Design review of a minibinder against a WbqC family protein

The target was a WbqC family protein from Bacteroidota, possibly a single domain of it.

Target sequence: MTFLERKERRLKNNWKSNSLKTLIHPTYFPNIMIFATIVQNDAIWEAQDNYQKQTYRNRCYVSTDQGKQILSIPIKHVGGTQGRQKYKDVQIENDYKWQRQHWRTLQTAYRTSPFFEYYEDEIAPIFENEFKFLFDLNLKTIEVISDCLQIEMAQDQTETYKVDLQSTILDARSLVSCKKEHPFKQEAYVQVFGDRHGFIQNVSVLDLLFNEGTNTLSYLNNINLGFTNG

Starting binder sequence: GYEERAEYDTKYFYRELEKVEKEKGELMTEEEKAELQELKDLIAEALKRGKYSEYAEELKQLLKRTIKFLTRIRQL

Computed backbone of the complex, before any changes:
Amino acid sequence: MTFLERKERRLKNNWKSNSLKTLIHPTYFPNIMIFATIVQNDAIWEAQDNYQKQTYRNRCYVSTDQGKQILSIPIKHVGGTQGRQKYKDVQIENDYKWQRQHWRTLQTAYRTSPFFEYYEDEIAPIFENEFKFLFDLNLKTIEVISDCLQIEMAQDQTETYKVDLQSTILDARSLVSCKKEHPFKQEAYVQVFGDRHGFIQNVSVLDLLFNEGTNTLSYLNNINLGFTNG
Amino acid sequence: GYEERAEYDTKYFYRELEKVEKEKGELMTEEEKAELQELKDLIAEALKRGKYSEYAEELKQLLKRTIKFLTRIRQL
């Protein structure tokens, strides 16, 4: 068996067990539940839905010395009563120095973590390059994490919006909501400030990556998501 | 400081390479076995040399390369 054949076999093994076509919104450095859904399944990106405020579309959470902290991306307003716009058309408000602020927060929160030093060069371009559209930025954050984990990122996007899906497609679009609780069991791992404030569940996959490094993909694959097993 | 952190990380990754060699060695290609041995040799030389600040960027790149190898091999 050649190197390429073994590499292809290894990549396919990540898809074989219980993989489902799964419709999901891309989010900013997704939380662990969302990223576990992405890695355990065959993701399709919802590209035709409307933007909704106060969702993971423009925010993620990280663990800092102050506890759970939000990283929120400022977006351009589209006007009063006509506030509906497609998620893929939402523009980032780059007049605010959000990239500098987020990067400083990550550096401070994770500088002493086991793996931040070894992933920072792959993550830093998210905060050095200009992005016009929120949807594109979010896909790029998922791509960067996928590259760190050495997995292929899903490429398929919807071309029409559908309320009801074919029975063969898992609808995971509700995971984008910050306000809904989705029960899943998460095994604790060591977080930088866990001794100070305890383990904080379901933060950005960045927290997992910086603390668990080469074990990150195994951790994500071992999460029981509940909704995929009925 | 840096020297203590660098030594700890370097030892940690050497042990992780030994672990995957034992657990996954029979699944590796000849090319993967060769890269494993090269990484072990380079890390062992760094441990023998010490004074990590004198080659900090080279060490960082070696450990990043090791992380990529471990990430790939653990999927076997």
């Amino acid at each position: 068996m050649t190197f390429l054949e073994r590499k292809e076999r290894r990549l396919k093994n990540n898809w074989k067990s219980n993989s489902l076509k799964t419709l999901i919104h891309p989010t900013y450095f997704p939380n662990i539940m969302i990223f576990a859904t992405i890695v355990q399944n065959d993701a399709i990106w919802e590209a035709q839905d409307n933007y909704q405020k106060q969702t993971y579309r423009n925010r993620c959470y990280v663990s800092t010395d102050q506890g759970k902290q939000i990283l929120s991306i400022p977006i351009k307003h589209v006007g009063g009563t006509q506030g509906r716009q497609k998620y893929k058309d939402v523009q980032i408000e780059n007049d605010y120095k959000w990239q500098r602020q987020h990067w400083r927060t990550l550096q401070t929160a994770y500088r002493t973590s086991p793996f931040f030093e070894y992933y920072e060069d792959e993550i830093a371009p998210i905060f050095e390059n200009e992005f016009k559209f929120l949807f594109d930025l979010n896909l790029k954050t998922i791509e960067v994490i996928s590259d760190c984990l050495q997995i292929e990122m899903a490429q398929d996007q919807t071309e029409t919006y559908k309320v009801d899906l074919q029975s063969t497609i898992l609808d995971a679009r509700s995971l984008v909501s910050c306000k809904k609780e989705h029960p899943f069991k998460q095994e604790a791992y060591v977080q930088v400030f866990g001794d100070r404030h305890g383990f904080i569940q379901n933060v950005s996959v960045l927290d997992l990556l910086f603390n668990e490094g080469t074990n990150t993909l195994s951790y994500l694959n071992n999460i029981n998501l509940g909704f995929t097993n009925g | 400081g840096y020297e203590e952190r660098a030594e700890y990380d370097t030892k940690y990754f050497y042990r992780e390479l030994e672990k995957v060699e034992k657990e996954k060695g029979e699944l590796m290609t000849e090319e993967e076995k060769a890269e494993l041995q090269e990484l072990k040799d380079l890390i062992a030389e760094a441990l023998k040399r010490g004074k990590y600040s004198e080659y900090a960027e080279e060490l960082k790149q070696l450990l990043k390369r090791t992380i990529k190898f471990l990430t790939r091999i653990r999927q076997l």

All structures and changes in binding described here came from computation, and none was measured.

1. The first candidate carried F13->R + K68->M. Binder F13, in helix 1, rested against target F115, while binder K68, in helix 3, only grazed target E122 and Q150. Predicted binding was much weaker than for the starting design, which remained the incumbent. The binder adopted a different pose, with neither new residue in steady contact. Replacing an aromatic contact with a charge may have hurt, but the two effects could not be separated.

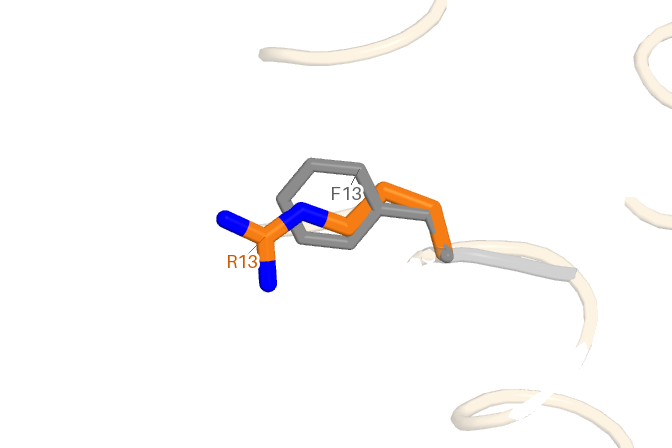
F13->R, with the old binder laid onto the new pose, the old side chain gray and the new orange; target residues, otherwise blue, are too distant to appear. The close-ups each come from a single predicted structure, whose polar contacts are dashed; a bond that most other predictions lack is treated as absent in the text.

2. E32->D shortened a helix 2 side chain that had no lasting contact with the target. The candidate ranked lower. D32 made no steady contact either. Elsewhere, binder K64 lost its salt bridge to target E122 and binder K68 gained a backbone hydrogen bond to target Q150, changes that did not clearly explain the result.

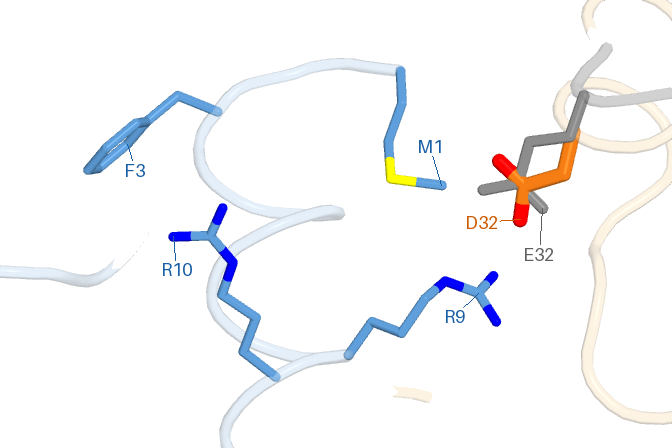
E32->D with target M1, F3, R9 and R10.

3. In helix 3, K64->Q replaced a lysine that lay against target Y118 and formed salt bridges with D121 and E122. Predicted affinity fell sharply. The binder docked differently, with Q64 hydrogen bonding to target E159. The positive charge had probably helped position the helix beside the acidic pair.

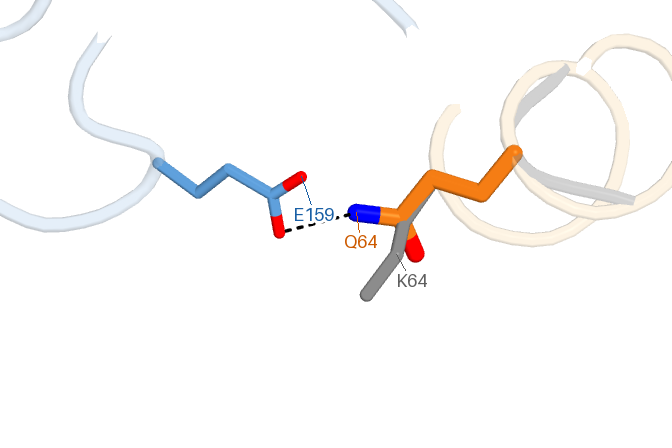
K64->Q with target E159, the old binder laid onto the new pose.

4. K68->N changed only the lysine that brushed target E122 and Q150. This substitution was expected to reduce affinity. N68 made a backbone hydrogen bond to target Q150, perhaps a poor exchange for a long, positive side chain near an acidic residue.

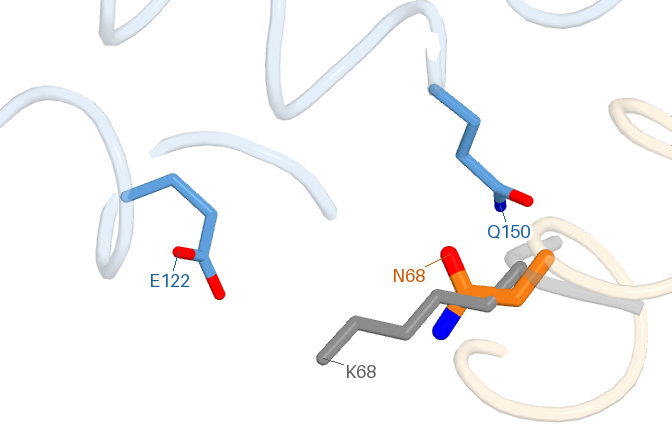
K68->N beside target E122 and Q150.

5. T71->H + Q75->L altered the end of helix 3. T71 had contacted target L149 and Q150, while Q75 hydrogen bonded to the backbone of target L149 and leaned on L217. The candidate ranked higher and became the incumbent. H71 kept the threonine's contacts, reached target T214, and hydrogen bonded to Y119 and the C148 backbone. L75 only skimmed the target. Binder Y12 now met target F115, and binder K68 and R72 engaged target Q150, although binder K64 lost target E122 and binder I67 lost target F115. Histidine's polar ring plausibly suited a site offering both packing and hydrogen bonds, but neither substitution was tried alone.

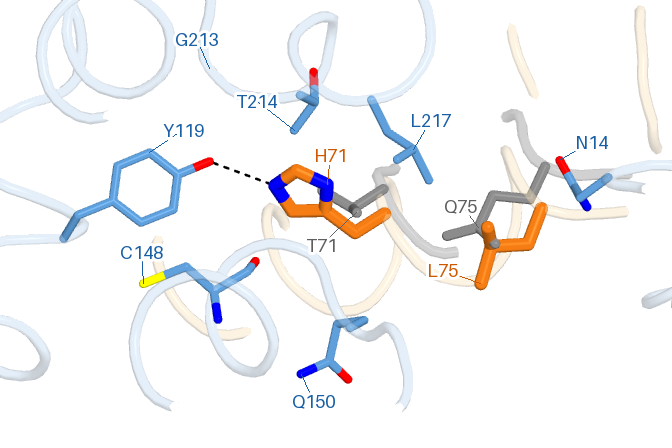
T71->H + Q75->L among target N14, Y119, C148, Q150, G213, T214 and L217.

6. T29->W changed a binder loop residue that sat against target R6. Predicted binding was far weaker than for the new incumbent. No reliable pose emerged, so poor accommodation of the bulky indole was only a possible explanation.

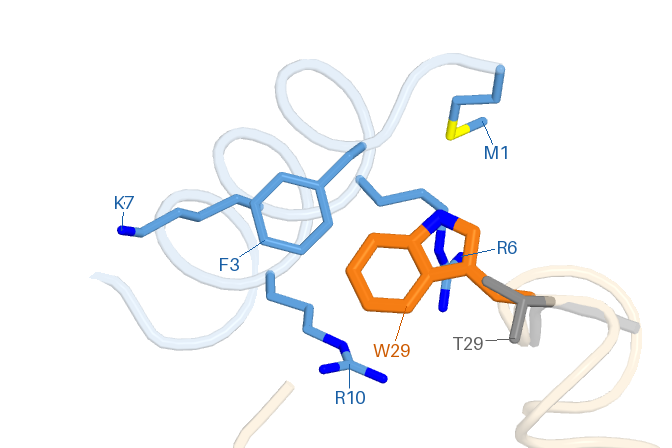
T29->W laid onto the earlier pose, with target M1, F3, R6, K7 and R10.

7. Next came E32->Q + K68->N. In the incumbent, E32 formed salt bridges with target R6 and R10, while K68 paired with target E122, hydrogen bonded to the D147 backbone and touched Q150. The candidate ranked much lower and could not be placed with confidence. Neutralizing both residues probably removed useful charge pairing, though the share of each was unknown.

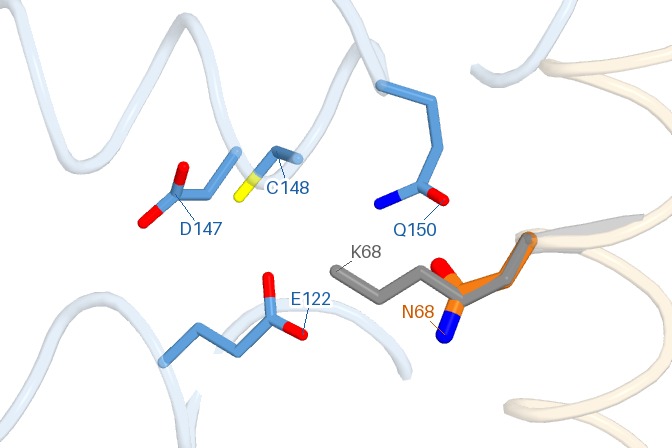
K68->N laid onto the earlier pose, with target E122, D147, C148 and Q150.

8. H71->N replaced the ring that hydrogen bonded to target Y119 and the C148 backbone and nestled against L149, Q150 and T214. Predicted affinity fell steeply. N71 kept target C148, Q150 and T214 but lost Y119 and L149. Among other shifts, binder Y12 left target F115 and binder R72 approached the like charge of target R6. The smaller amide seemed to fit less well, at least with the rest of the binder unchanged.

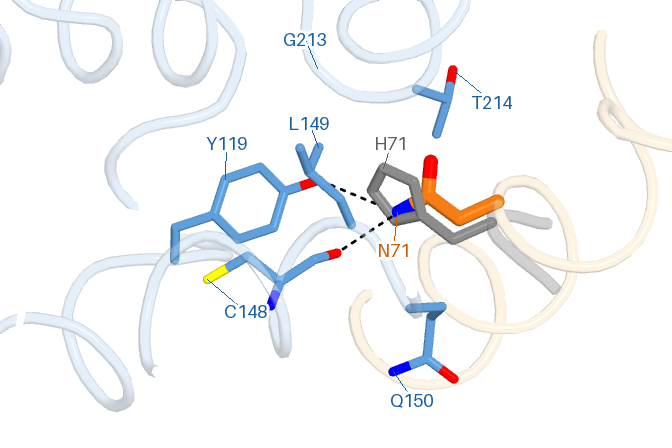
H71->N among target Y119, C148, L149, Q150, G213 and T214.

9. F13->L exchanged the helix 1 ring that now lay against target F115 and Y118. The result was much weaker predicted binding. L13 had no steady contact, although binder I67 regained target F115. As arginine had also lacked contact here, the position appeared to need phenylalanine's reach and flat face, beyond hydrophobicity alone.

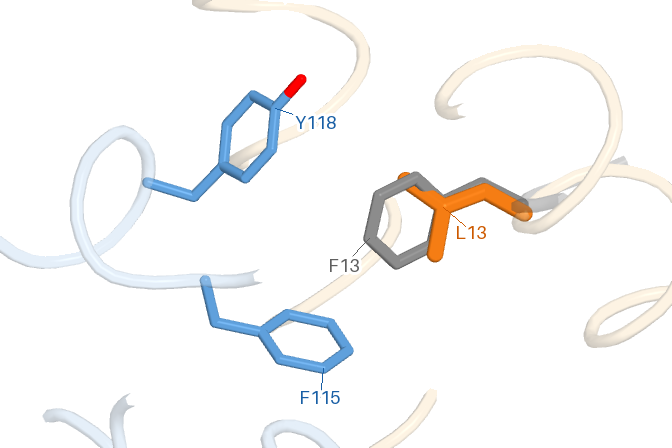
F13->L beside target F115 and Y118.

10. R72->Y replaced a helix 3 arginine that touched and hydrogen bonded to target Q150. Predicted affinity was essentially unchanged, and the incumbent stayed. Y72 instead lay against target F3, K7 and L11, and binder E35 and F69 also reached target F3. The new packing may have offset the lost polar contact.

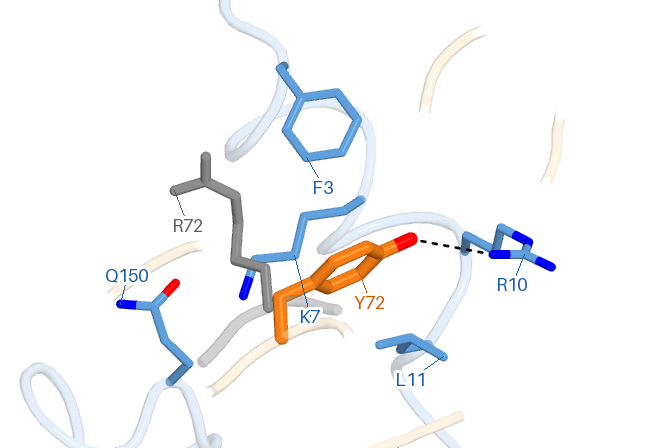
R72->Y with target F3, K7, R10, L11 and Q150.

11. L63->I moved the branch point of a helix 3 side chain resting on target Y118. The candidate ranked about level and was not kept. I63 still contacted that tyrosine, which gained binder K60 as a neighbor and lost binder F13. Either aliphatic shape apparently served.

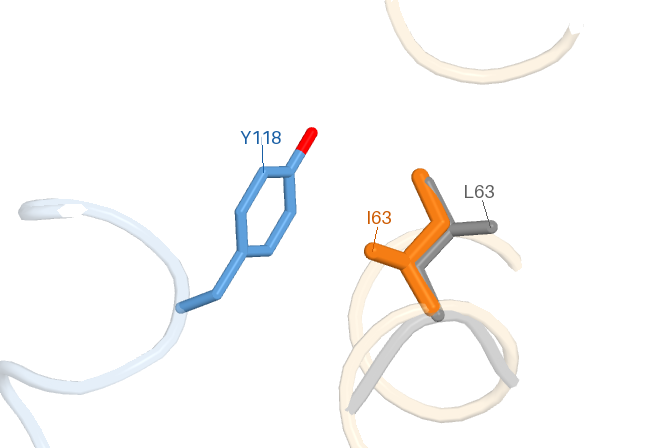
L63->I beside target Y118.

12. At the binder's C terminus, L76->N changed a residue in only light contact with target R6, R10 and N13. It was expected to reduce affinity greatly. N76 held no steady contact, the pose shifted, and binder L27 and R72 lost their packing with target R9 and hydrogen bond to Q150, respectively. The leucine's faint contacts did not readily explain so large an effect.

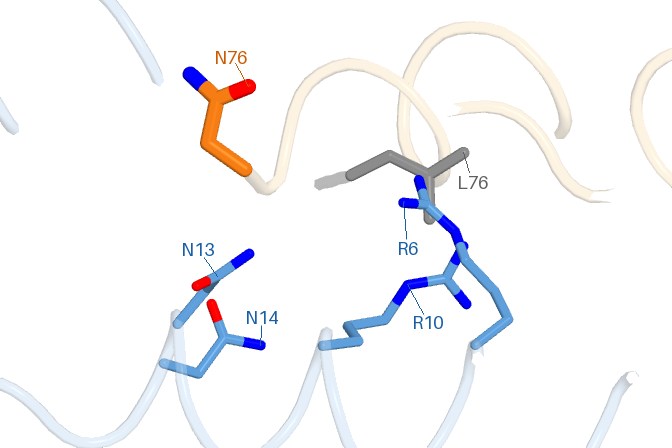
L76->N with target R6, R10, N13 and N14.

13. I67->T altered a helix 3 residue seated against target Y118, Y119 and T214. Predicted binding was far weaker, and no dependable pose was found. A smaller, more polar side chain probably covered the two tyrosines poorly.

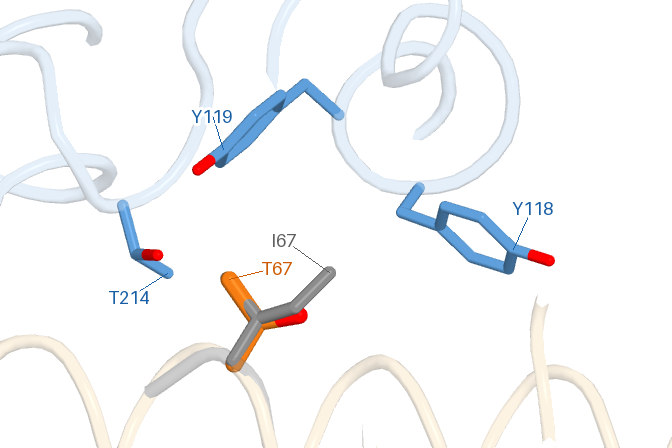
I67->T laid onto the earlier pose, with target Y118, Y119 and T214.

14. L75->F enlarged a residue that skimmed target R10, N13, N14, Q150, I151 and L217. This candidate ranked far lower. F75 settled against target W15, L217 and S218, while binder L27 lost target R9. The contacts gave no clear cause, though the ring may have been awkward to accommodate.

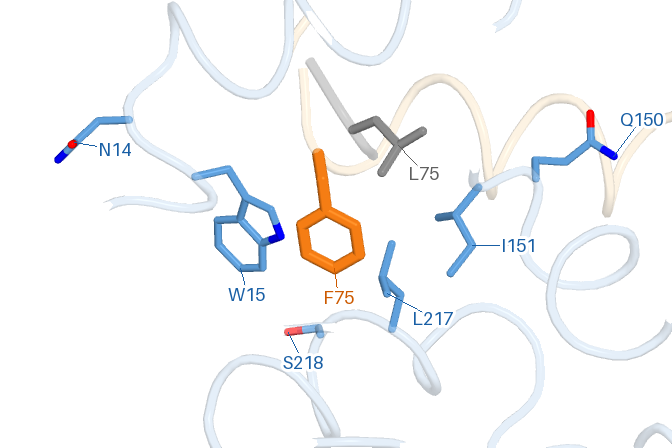
L75->F among target N14, W15, Q150, I151, L217 and S218.

15. In helix 1, Y12->L replaced a tyrosine lying against target F115. Predicted affinity fell markedly. L12 scarcely reached that ring, although binder I67 regained it. Binder R5 lost its hydrogen bond to the target P114 backbone, and binder L27 left target R9. As at position 13, leucine seemed a poor substitute for an aromatic ring.

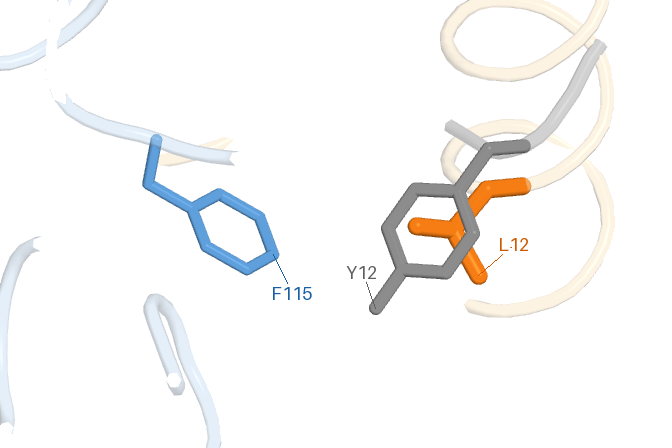
Y12->L beside target F115.

16. R5->K + H71->N combined substitutions in helices 1 and 3. R5 had hydrogen bonded to the backbone of target S113 and P114, and H71 to target Y119 and the C148 backbone. The candidate ranked about the same as the incumbent and was not adopted. K5 kept the P114 bond and added a salt bridge to target E117, while N71 held target C148, L149 and Q150. Binder K64 regained target E122, although binder Y12 and F13 lost target F115 and Y118, respectively. Since H71->N alone had been so costly, R5->K apparently compensated, perhaps through the added charge pairing.

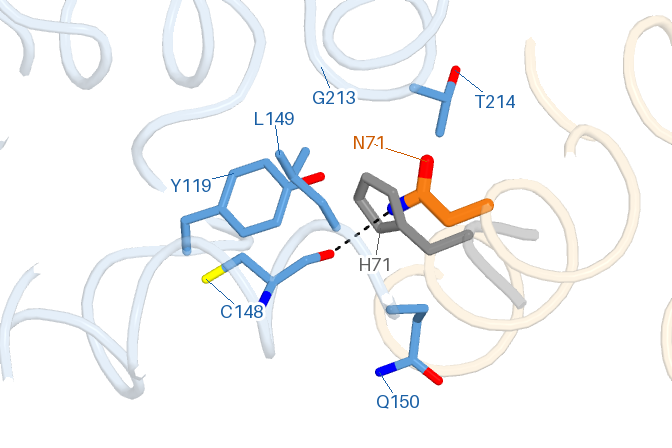
H71->N with target Y119, C148, L149, Q150, G213 and T214.

17. R5->T + L27->W changed both ends of helix 1, where R5 bonded to the backbone of target S113 and P114 and L27 leaned on target R9. Predicted binding held steady, leaving the incumbent in place. T5 had no lasting contact. W27 kept target R9 and added a backbone hydrogen bond to R6, while binder L75 and L76 gained contacts with target L217 and R9, respectively. Gains and losses may have canceled, or both substitutions may have mattered little.

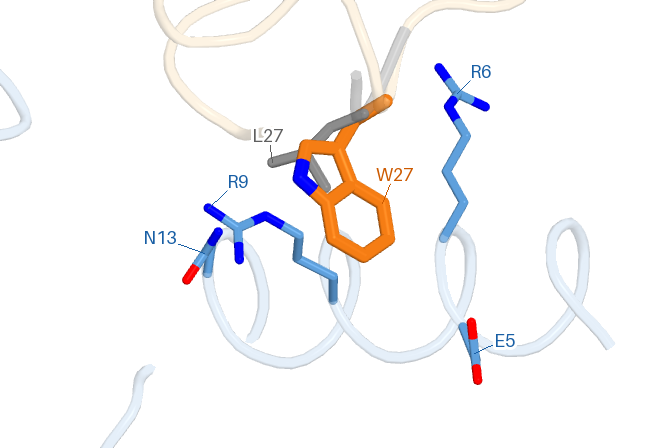
L27->W with target E5, R6, R9 and N13.

18. R74->K replaced a helix 3 arginine that lay against target T214 and hydrogen bonded to its backbone, its side chain and N215. Predicted affinity rose, and this candidate became the incumbent. K74 kept all of these contacts except the backbone bond. The slimmer lysine may have fitted more easily, but the contacts alone did not explain the gain.

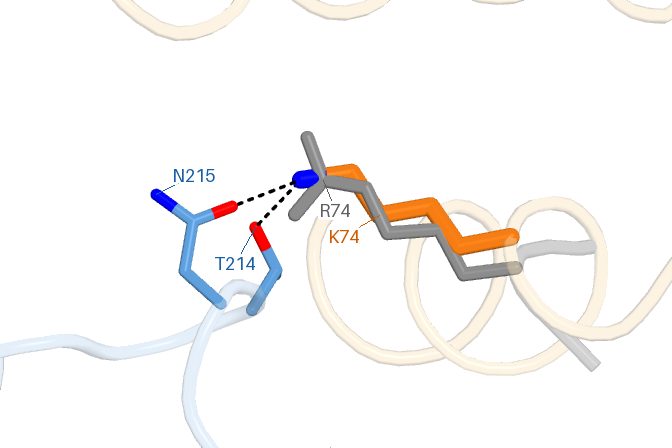
R74->K beside target T214 and N215.

The best design carried T71->H + Q75->L + R74->K. It ranked far higher than the starting design, and its interface was predicted with confidence.

Final binder sequence: GYEERAEYDTKYFYRELEKVEKEKGELMTEEEKAELQELKDLIAEALKRGKYSEYAEELKQLLKRTIKFLHRIKLL

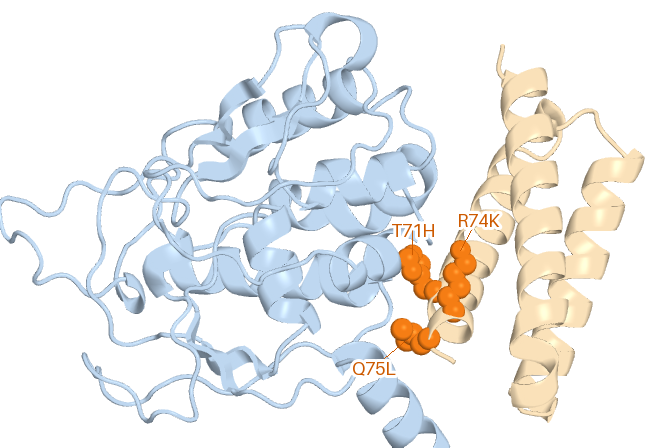
The final complex, with the target pale blue, the binder pale orange and side chains that differ from the start as orange spheres.

Overall, the predictions favored a binder that covered target F115, Y118 and Y119, using aromatic rings at binder positions 12 and 13, isoleucine at 67, and leucine or isoleucine at 63. Around that patch they favored complementary charges: lysines at 64 and 68 facing target D121 and E122, and glutamate at 32 facing target R6 and R10. At the end of helix 3, the preferred combination was histidine at 71 bonding to target Y119 and C148, lysine at 74 beside target T214 and N215, and leucines at 75 and 76. Binder position 72 tolerated tyrosine, while positions 5 and 27 accepted changes within the pairs tried.

The predictions disfavored replacing the helix 1 aromatics at 12 and 13 with leucine, neutralizing the paired charges, making 67 or 76 polar, and placing bulky rings at 29 or 75. Asparagine at 71 was tolerated only alongside lysine at 5.